# Nanobody mutations against a Salinarimonas soli response regulator

The target is a response regulator from Salinarimonas soli, possibly a single domain of it.

Target: MTVTVLFVEDDPDLRDVIAYELDLAGFKVLTAGTGEEALEILRERPGAVDWLFTDIRLPGLIDGWRVADEFRFTYPLRPVIFATGAAQERSRDMIESLFMRKPYRASEIVSAFHVLREGWFSCGDDVEALRHIKQRPLGPKLSWAPPGEEPAVAGWKA

Starting nanobody, numbered sequentially along the chain: QVQLQESGGGSVQAGGSLRLSCVASGSTSGIVDMDWYRQAPGKQRELVAGISSSGSTTYGDFVKGRFTISRDNAKNTVYLQMDSLKPEDTAVYYCAALEELGPLLFLGYWGHGTQVTVSS

Co-folded model of the target and the binder:
């Protein structure tokens, strides 16, 4: 079973390298260079994206927080991973969230994604996938259910 | 998992001092960064200070040497010493922590906040 990742990254060289390495590691990768493009993919391919991996800062009017809000509103139990360069970027985080700290190399992202996949297995049943992540056998337990079980959109006022 | 509890907030006159504490409990061995954020009514939350497990510190630009973050690893506690307080420092102060789950992969946690009020 293959996990489909929507990877939102505005640097085309970095986007291509990381997408290639994730594909070699057994992930299906959809890419977007802007928040607007990411939202279009989410709307055009309902249910197709298992994980969102996005920069917080994106060009244009739609940042990574807005992309995550739209994704979580529809799929509140699917993982979101934010790429962040500074602690100040977490200031809009309203729930417990997963982060990848920049700068990073493709190999470090692949390693992190293996950790996440071991705690979660891709299937057609989102409830079953959540149970496996919460019971991750080889690493720290992960919980990405929002605090209070609410979508991030509801907390988007900050 | 990890729970964070802030304490030490309160009311003080301008020019005064407060010391905030944040205790981490639960499965704390993976905690690598602990930070203080603040949020005033109607404003976005902003970074005040951060400290890594190795003791490296960062501060928000508005701090200008008035605050000092420190960490007691034996007590799983981070402190924020706030001196020369100004009315503009009035806010709810939140503790935050990052747990390392794998290479560069982190899970973020938030405390419930403690009120700091600085009167003129």
């Amino acid at each position: 079973m293959t996990v489909t990742v929507l990877f939102v990254e505005d640097d085309p060289d970095l986007r291509d390298v990381i997408a290639y390495e994730l594909d070699l590691a057994g992930f299906k990768v959809l890419t977007a260079g802007t928040g607007e493009e990411a939202l279009e993919i989410l709307r055009e391919r309902p249910g197709a994206v298992d994980w969102l991996f996005t920069d917080i800062r994106l060009p244009g009017l739609i940042d990574g927080w807005r992309v995550a809000d739209e994704f979580r509103f529809t799929y509140p139990l699917r993982p979101v991973i934010f790429a962040t360069g500074a602690a100040q970027e977490r200031s809009r985080d309203m729930i417990e969230s997963l982060f990848m700290r920049k700068p990073y190399r493709a190999s470090e992202i692949v390693s992190a994604f293996h950790v996440l996949r071991e705690g979660w297995f891709s299937c057609g049943d989102d409830v079953e996938a959540l149970r496996h992540i919460k019971q991750r056998p080889l690493g720290p337990k992960l919980s990405w259910a929002p605090p209070g079980e609410e979508p991030a959109v509801a907390g988007w006022k900050a | 998992q990890v729970q964070l509890q802030e304490s030490g907030g309160g009311s003080v006159q301008a020019g005064g001092s407060l010391r905030l504490s944040c205790v981490a409990s639960g499965s704390t061995s993976g905690i690598v960064d602990m930070d203080w954020y603040r949020q005033a009514p109607g404003k976005q939350r902003e970074l005040v200070a951060g400290i890594s497990s190795s003791g490296s510190t960062t501060y928000g630009d508005f701090v200008k040497g008035r605050f000092t973050i420190s960490r007691d690893n034996a007590k799983n506690t981070v402190y924020l010493q706030m001196d020369s307080l100004k009315p503009e420092d009035t806010a709810v102060y939140y503790c935050a922590a990052l747990e390392e789950l794998g290479p560069l992969l982190f899970l973020g946690y938030w405390g419930h906040g403690t009120q700091v009020t600085v009167s003129s």

All structures and binding changes here are computed, and none is confirmed by measurement.

## CDR3 and the CDR1 aspartates

The first mutant is Leu104Arg/Leu107Ile. Binder Leu104 pairs its backbone with target Arg101 and lies against Tyr104 and Glu108, while binder Leu107 rests on target Glu96, Ser97 and Leu98. The predicted outcome is a decline in binding. No reliable pose emerges, and either mutation could be responsible.

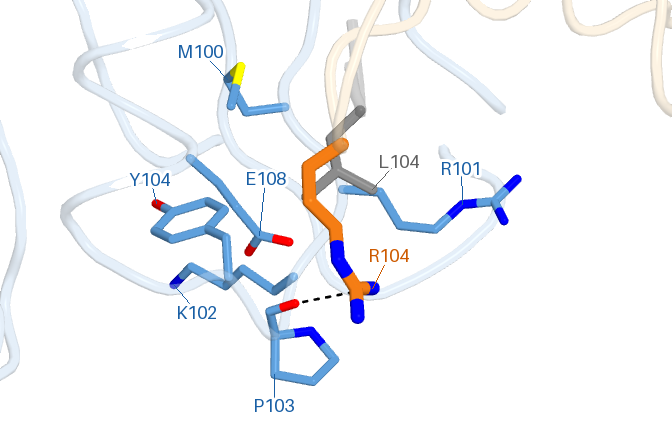
Leu104Arg near target Arg101, Tyr104 and Glu108, with the old side chain gray, the new one orange and target residues blue. Each close-up shows one of several predicted models, with close polar atoms joined by dashes; a bond that most other predictions lack is treated as absent in the text.

In Asp33Trp/Glu99Leu, the binder gives up an aspartate that forms a salt bridge with target Arg101 and a glutamate with no lasting contact. Engagement will likely be impaired. The complex is not modelled with confidence. Tryptophan cannot replace the charge pair, which may contribute.

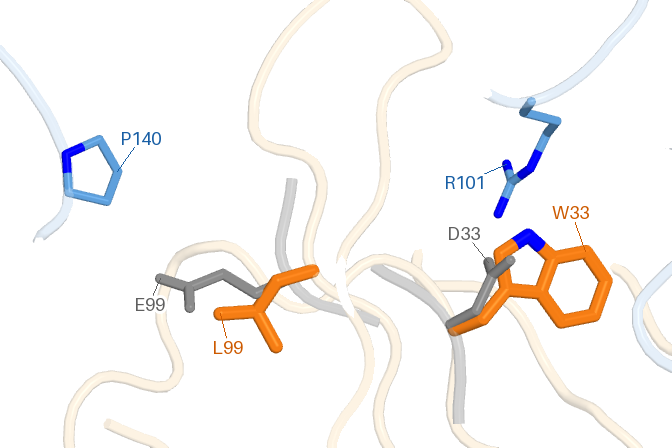
Asp33Trp/Glu99Leu on the earlier pose, with target Arg101 and Pro140.

Phe106Ser removes a binder ring that lies against target Arg101, at a position whose backbone pairs with target Phe99. The modelled interaction is undermined, and the pose becomes uncertain. The starting loop may need the ring to hold it in place.

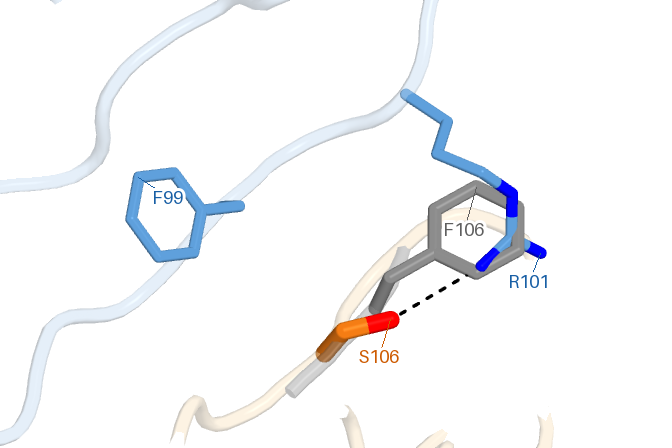
Phe106Ser beside target Phe99 and Arg101.

Asp35Val/Leu105Thr alters the binder's salt bridge to target Arg90 and its contact with target Met100, Ala112 and Leu116. This variant is predicted to engage far less strongly than the running best, and it has no dependable pose. Losing a charge pair and shrinking a hydrophobic anchor could both be costly.

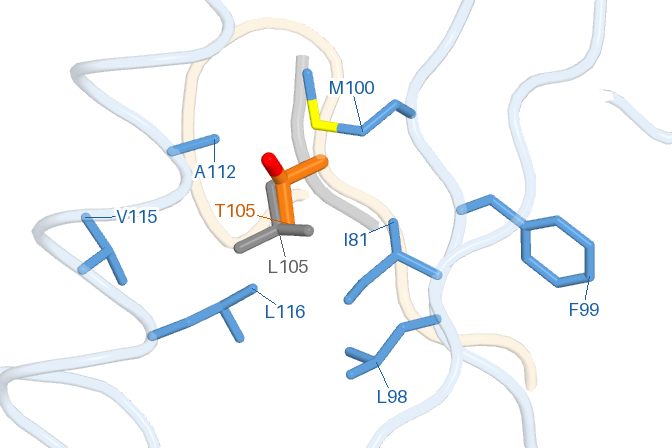
Leu105Thr on the earlier pose, near target Met100, Ala112 and Leu116.

## The CDR3 strand and its surroundings

Leu104Gly/Gly108Ser strips away the leucine lying against target Tyr104 and Glu108, and adds a side chain where the binder's backbone pairs with target Ser97. The mutant should bind more avidly, and it becomes the running best. In the shifted pose, Gly104 only grazes target residues 99 to 101. Ser108 keeps the backbone pairing, adds hydrogen bonds to target Asp93 and the Ser97 backbone, and touches Phe99. These bonds plausibly help, though the two mutations are not separated.

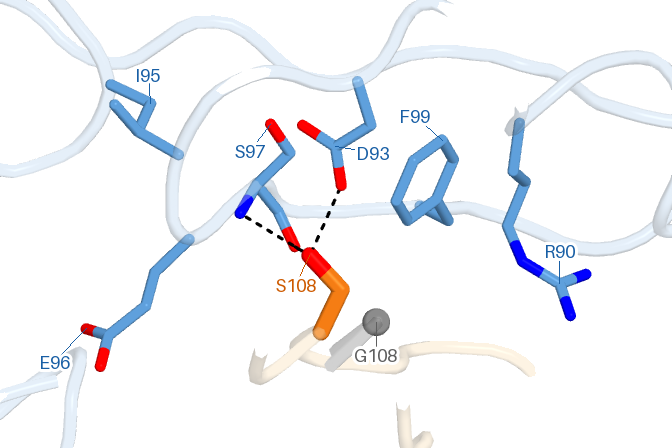
Gly108Ser among target Asp93, Ser97 and Phe99.

Next comes Leu105Asp/Tyr109His, where the binder's leucine contacts target Ala112 and Leu116 and its tyrosine rests on target Glu96. Versus the running best, predicted binding is far worse. No trustworthy pose results. A carboxylate on a hydrophobic patch is a likely cause, since it sheds water without gaining a partner.

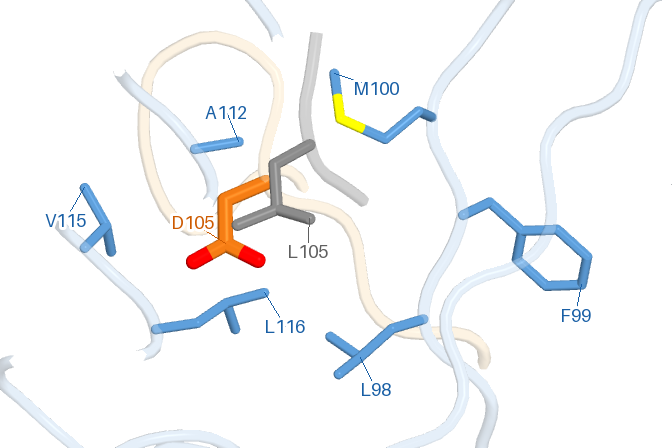
Leu105Asp on the earlier pose, near target Ala112 and Leu116.

Asp35Glu/Leu101Arg lengthens the binder acid paired with target Arg90 and puts a charge in place of a leucine that just brushes target Leu98. The computed outcome is a steep decline, with no settled pose. The salt bridge may depend on aspartate's shorter reach, or the new arginine may be at fault.

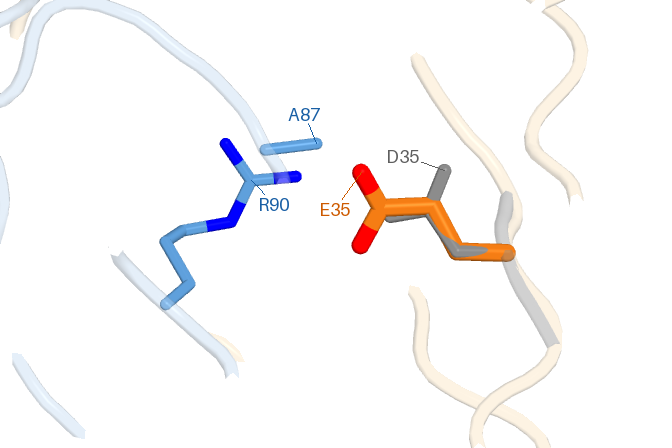
Asp35Glu on the earlier pose, with target Ala87 and Arg90.

Phe106Ser returns, now alongside Gly104 and Ser108. The phenylalanine still lies against target Arg101 and pairs its backbone with Phe99. Engagement will likely be enhanced, and the mutation is carried forward. The pose shifts, and Ser106 keeps only the backbone bond. The contacts do not explain the gain, but the reversal suggests that the ring's value depends on the surrounding loop.

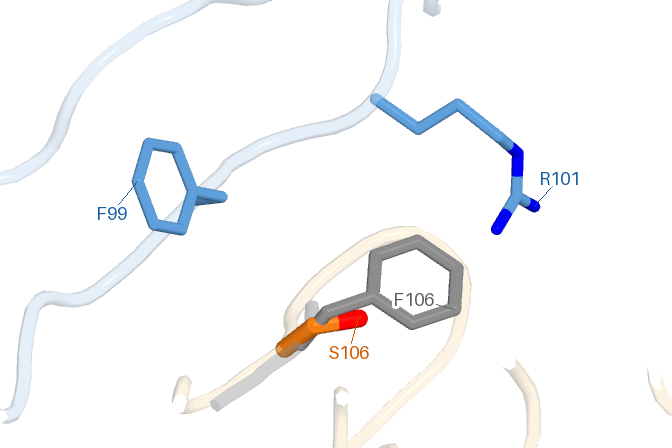
Phe106Ser with target Phe99 and Arg101.

Ser108Val removes the binder hydroxyl from a residue that hydrogen bonds to target Asp93 and the backbones of Ile95 and Ser97. The predicted interaction is severely undermined. Valine keeps the backbone pairing with Ser97 and the Phe99 contact, but the other bonds vanish. As the pose moves, binder Leu107 also loses target Glu96, and binder Trp110 loses its bond to target Asp93. The hydroxyl appears to secure this end of the loop.

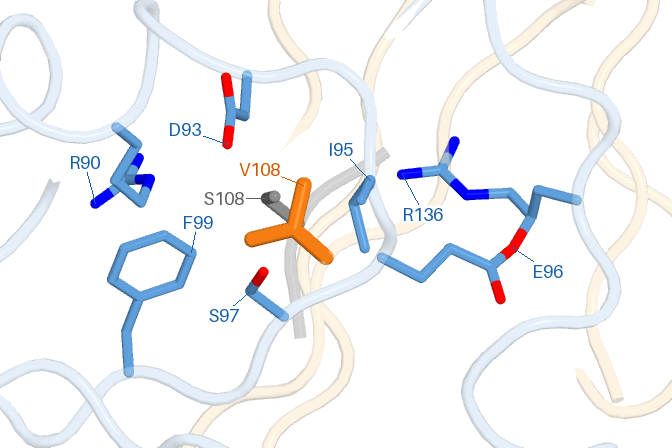
Ser108Val near target Asp93, Ile95, Ser97 and Phe99.

Gly104Ala adds a methyl group where the binder's backbone now pairs with target Arg101. The variant is expected to engage far less strongly than the running best. Its pose is unresolved. Leucine fitted here in the starting design, so perhaps the remodelled loop needs a backbone shape or close approach that only glycine allows.

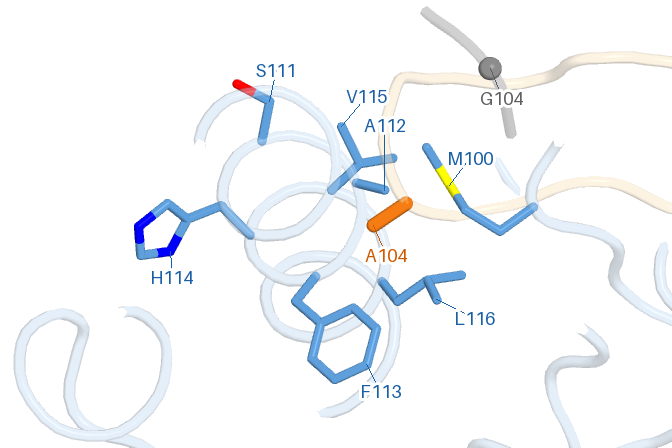
Gly104Ala on the earlier pose, with target Met100, Ala112 and Val115.

Leu98Ile/Leu107Tyr changes one binder leucine lying against target Arg90 and another covering target residues 96 to 98. The mutant should bind much less avidly, and the model finds no convincing placement. Earlier branching at 98 or a bulky ring at 107 could spoil a close fit.

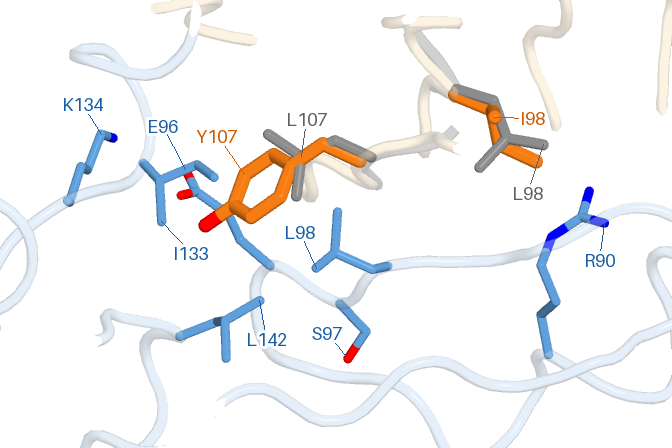
Leu98Ile/Leu107Tyr on the earlier pose, near target Arg90, Glu96, Ser97 and Leu98.

In Leu101Ile/Leu105Thr, the binder's Leu101 only skims target Leu98, Val115 and His132, whereas its Leu105 sits against target Met100, Ala112 and Leu116. Versus the running best, modelled binding is far worse, without a reliable pose. The shorter, more polar threonine is the likelier cause, as it replaces the more substantial contact.

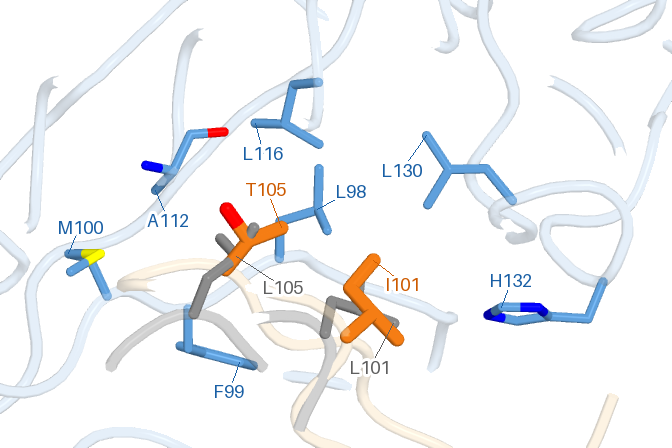
Leu101Ile/Leu105Thr on the earlier pose, near target Leu98, Met100, Ala112 and Leu116.

## CDR2 and the CDR3 side chains

Ser52Ala changes a binder CDR2 residue with no regular target contact. The predicted outcome is essentially no change, and the running best keeps serine. Alanine makes no steady contact either, consistent with a position outside the interface.

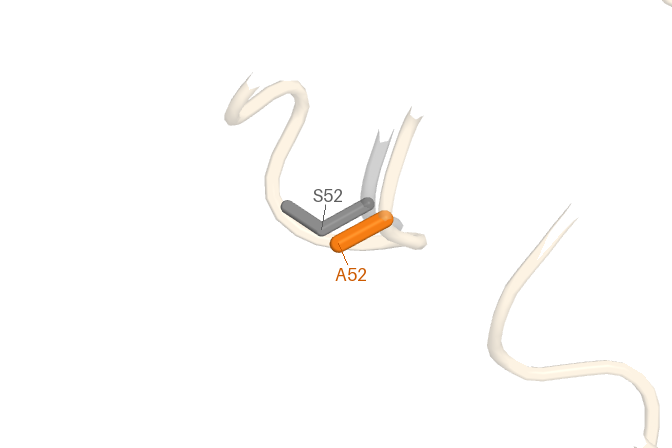
Ser52Ala, with no target residue near enough to draw.

Leu105Asp/Tyr109Phe replaces the binder leucine on target Met100, Ala112 and Leu116, and takes the hydroxyl off the tyrosine against target Glu96. Engagement will likely be greatly impaired. No clear pose forms. Since the ring at 109 survives, suspicion falls mainly on the charge at 105.

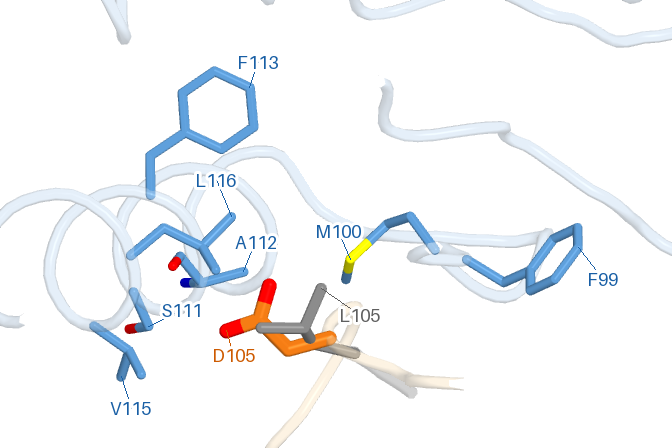
Leu105Asp on the earlier pose, with target Met100, Ala112 and Leu116.

Leu105Thr/Tyr109His revisits the same two binder contacts, the hydrophobic patch and target Glu96. The computed interaction is strongly undermined, and the pose is again in doubt. Every mutant with a polar residue at 105 fares poorly, suggesting a need for a sizeable nonpolar side chain, although each carries a second mutation.

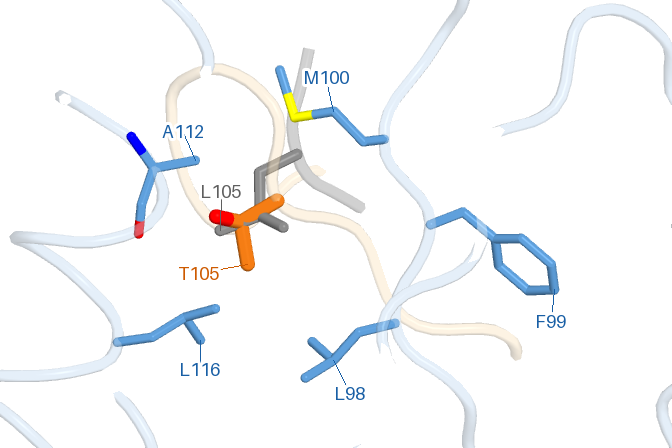
Leu105Thr on the earlier pose, beside target Met100, Ala112 and Leu116.

Leu107Asn/Ser108Lys replaces the binder leucine over target residues 96 to 98 and the serine bonded to target Asp93, Ile95 and Ser97. The variant is predicted to engage far less strongly than the running best. It cannot be placed with confidence. Asparagine offers less nonpolar surface, and lysine is probably too long to reproduce serine's short-range bonds.

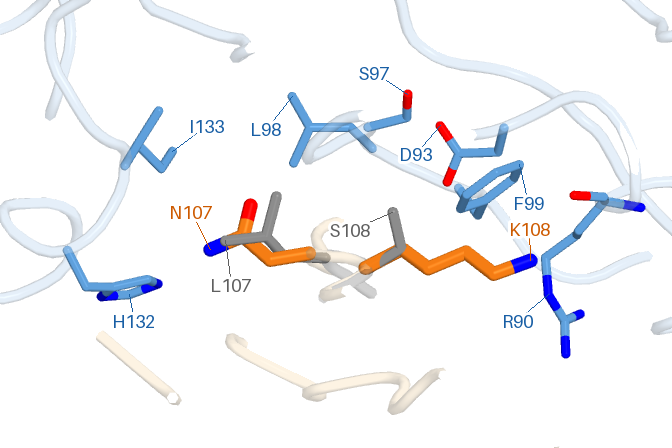
Leu107Asn/Ser108Lys on the earlier pose, near target Asp93, Ser97, Leu98 and Phe99.

## The target's helical surfaces

Tyr59Asn/Gly102Leu changes two binder residues, in CDR2 and CDR3, that have no steady target contact. The mutant should bind far more avidly, and it becomes the running best. Asn59 still has no lasting contact, but Leu102 settles against target Ala112 and Val115. The pose shifts, with binder Leu105 trading target Leu116 for Leu98. Wider coverage of this hydrophobic surface is the likely reason, though Leu102 is not tested alone.

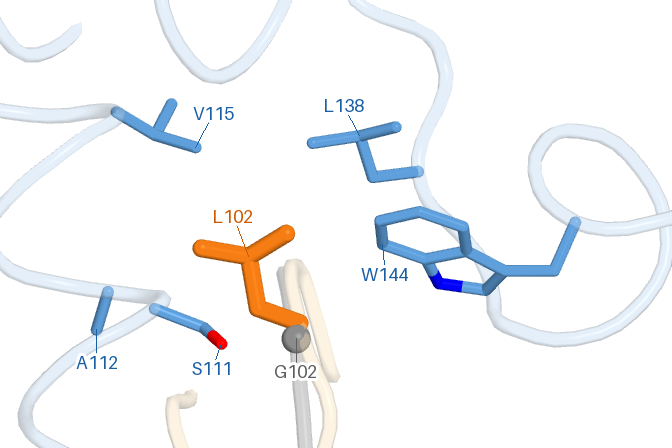
Gly102Leu near target Ala112 and Val115, with the old binder laid onto the new pose.

Asp35Gln neutralises and lengthens the binder side chain that forms a salt bridge with target Arg90. Versus the running best, predicted binding is worse. Gln35 makes only faint contact with target Ala87 and Arg90. In the shifted pose, binder Asp33 pairs with Arg90 instead, binder Glu99 pairs with target Lys134, and binder Leu101 reaches target Leu130, while binder Tyr94 loses target Met94. The new contacts apparently do not make up for those lost.

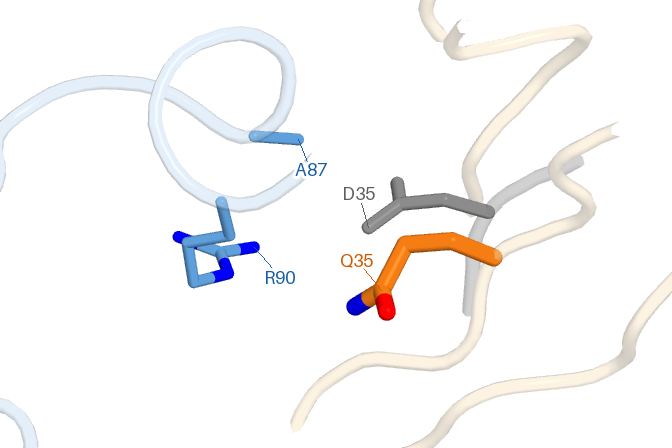
Asp35Gln beside target Ala87 and Arg90.

## The resulting design

The best design overall carries Tyr59Asn/Gly102Leu/Leu104Gly/Phe106Ser/Gly108Ser. It is predicted to bind far better than the start, with a confidently modelled interface.

Final nanobody: QVQLQESGGGSVQAGGSLRLSCVASGSTSGIVDMDWYRQAPGKQRELVAGISSSGSTTNGDFVKGRFTISRDNAKNTVYLQMDSLKPEDTAVYYCAALEELLPGLSLSYWGHGTQVTVSS

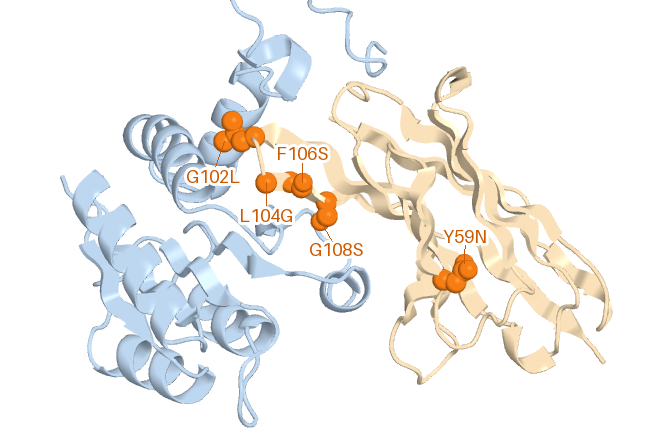
The final complex, with the target pale blue, the binder pale orange and the changed side chains as orange spheres.

## What the target wants from a binder

The predictions favor a CDR3 that runs along the target's strand, with binder residues 104, 106 and 108 pairing their backbones with target Arg101, Phe99 and Ser97. Small side chains suit these positions together: glycine at 104, serine at 106 once the other two are in place, and serine at 108, whose hydroxyl reaches the target's backbone.

Nonpolar side chains supply the packing. Binder Leu102 and Leu105 cover target Leu98, Met100, Ala112 and Val115, while binder Leu107 and Tyr109 lie over the stretch beginning at target Glu96. Target Arg90 is best met by binder Asp35, with binder Leu98 alongside. Framework residues Tyr37, Arg45, Leu47, Tyr94 and Trp110, none of them varied, hold target residues 87 to 94.

In the final loop, the predictions argue against even a methyl at 104, valine at 108, or replacing Asp35. Evidence from double mutants also discourages polar residues at 105 and departures from leucine at 107. A mutation's predicted effect can reverse when its neighbours change, so it is best judged in the loop that will carry it.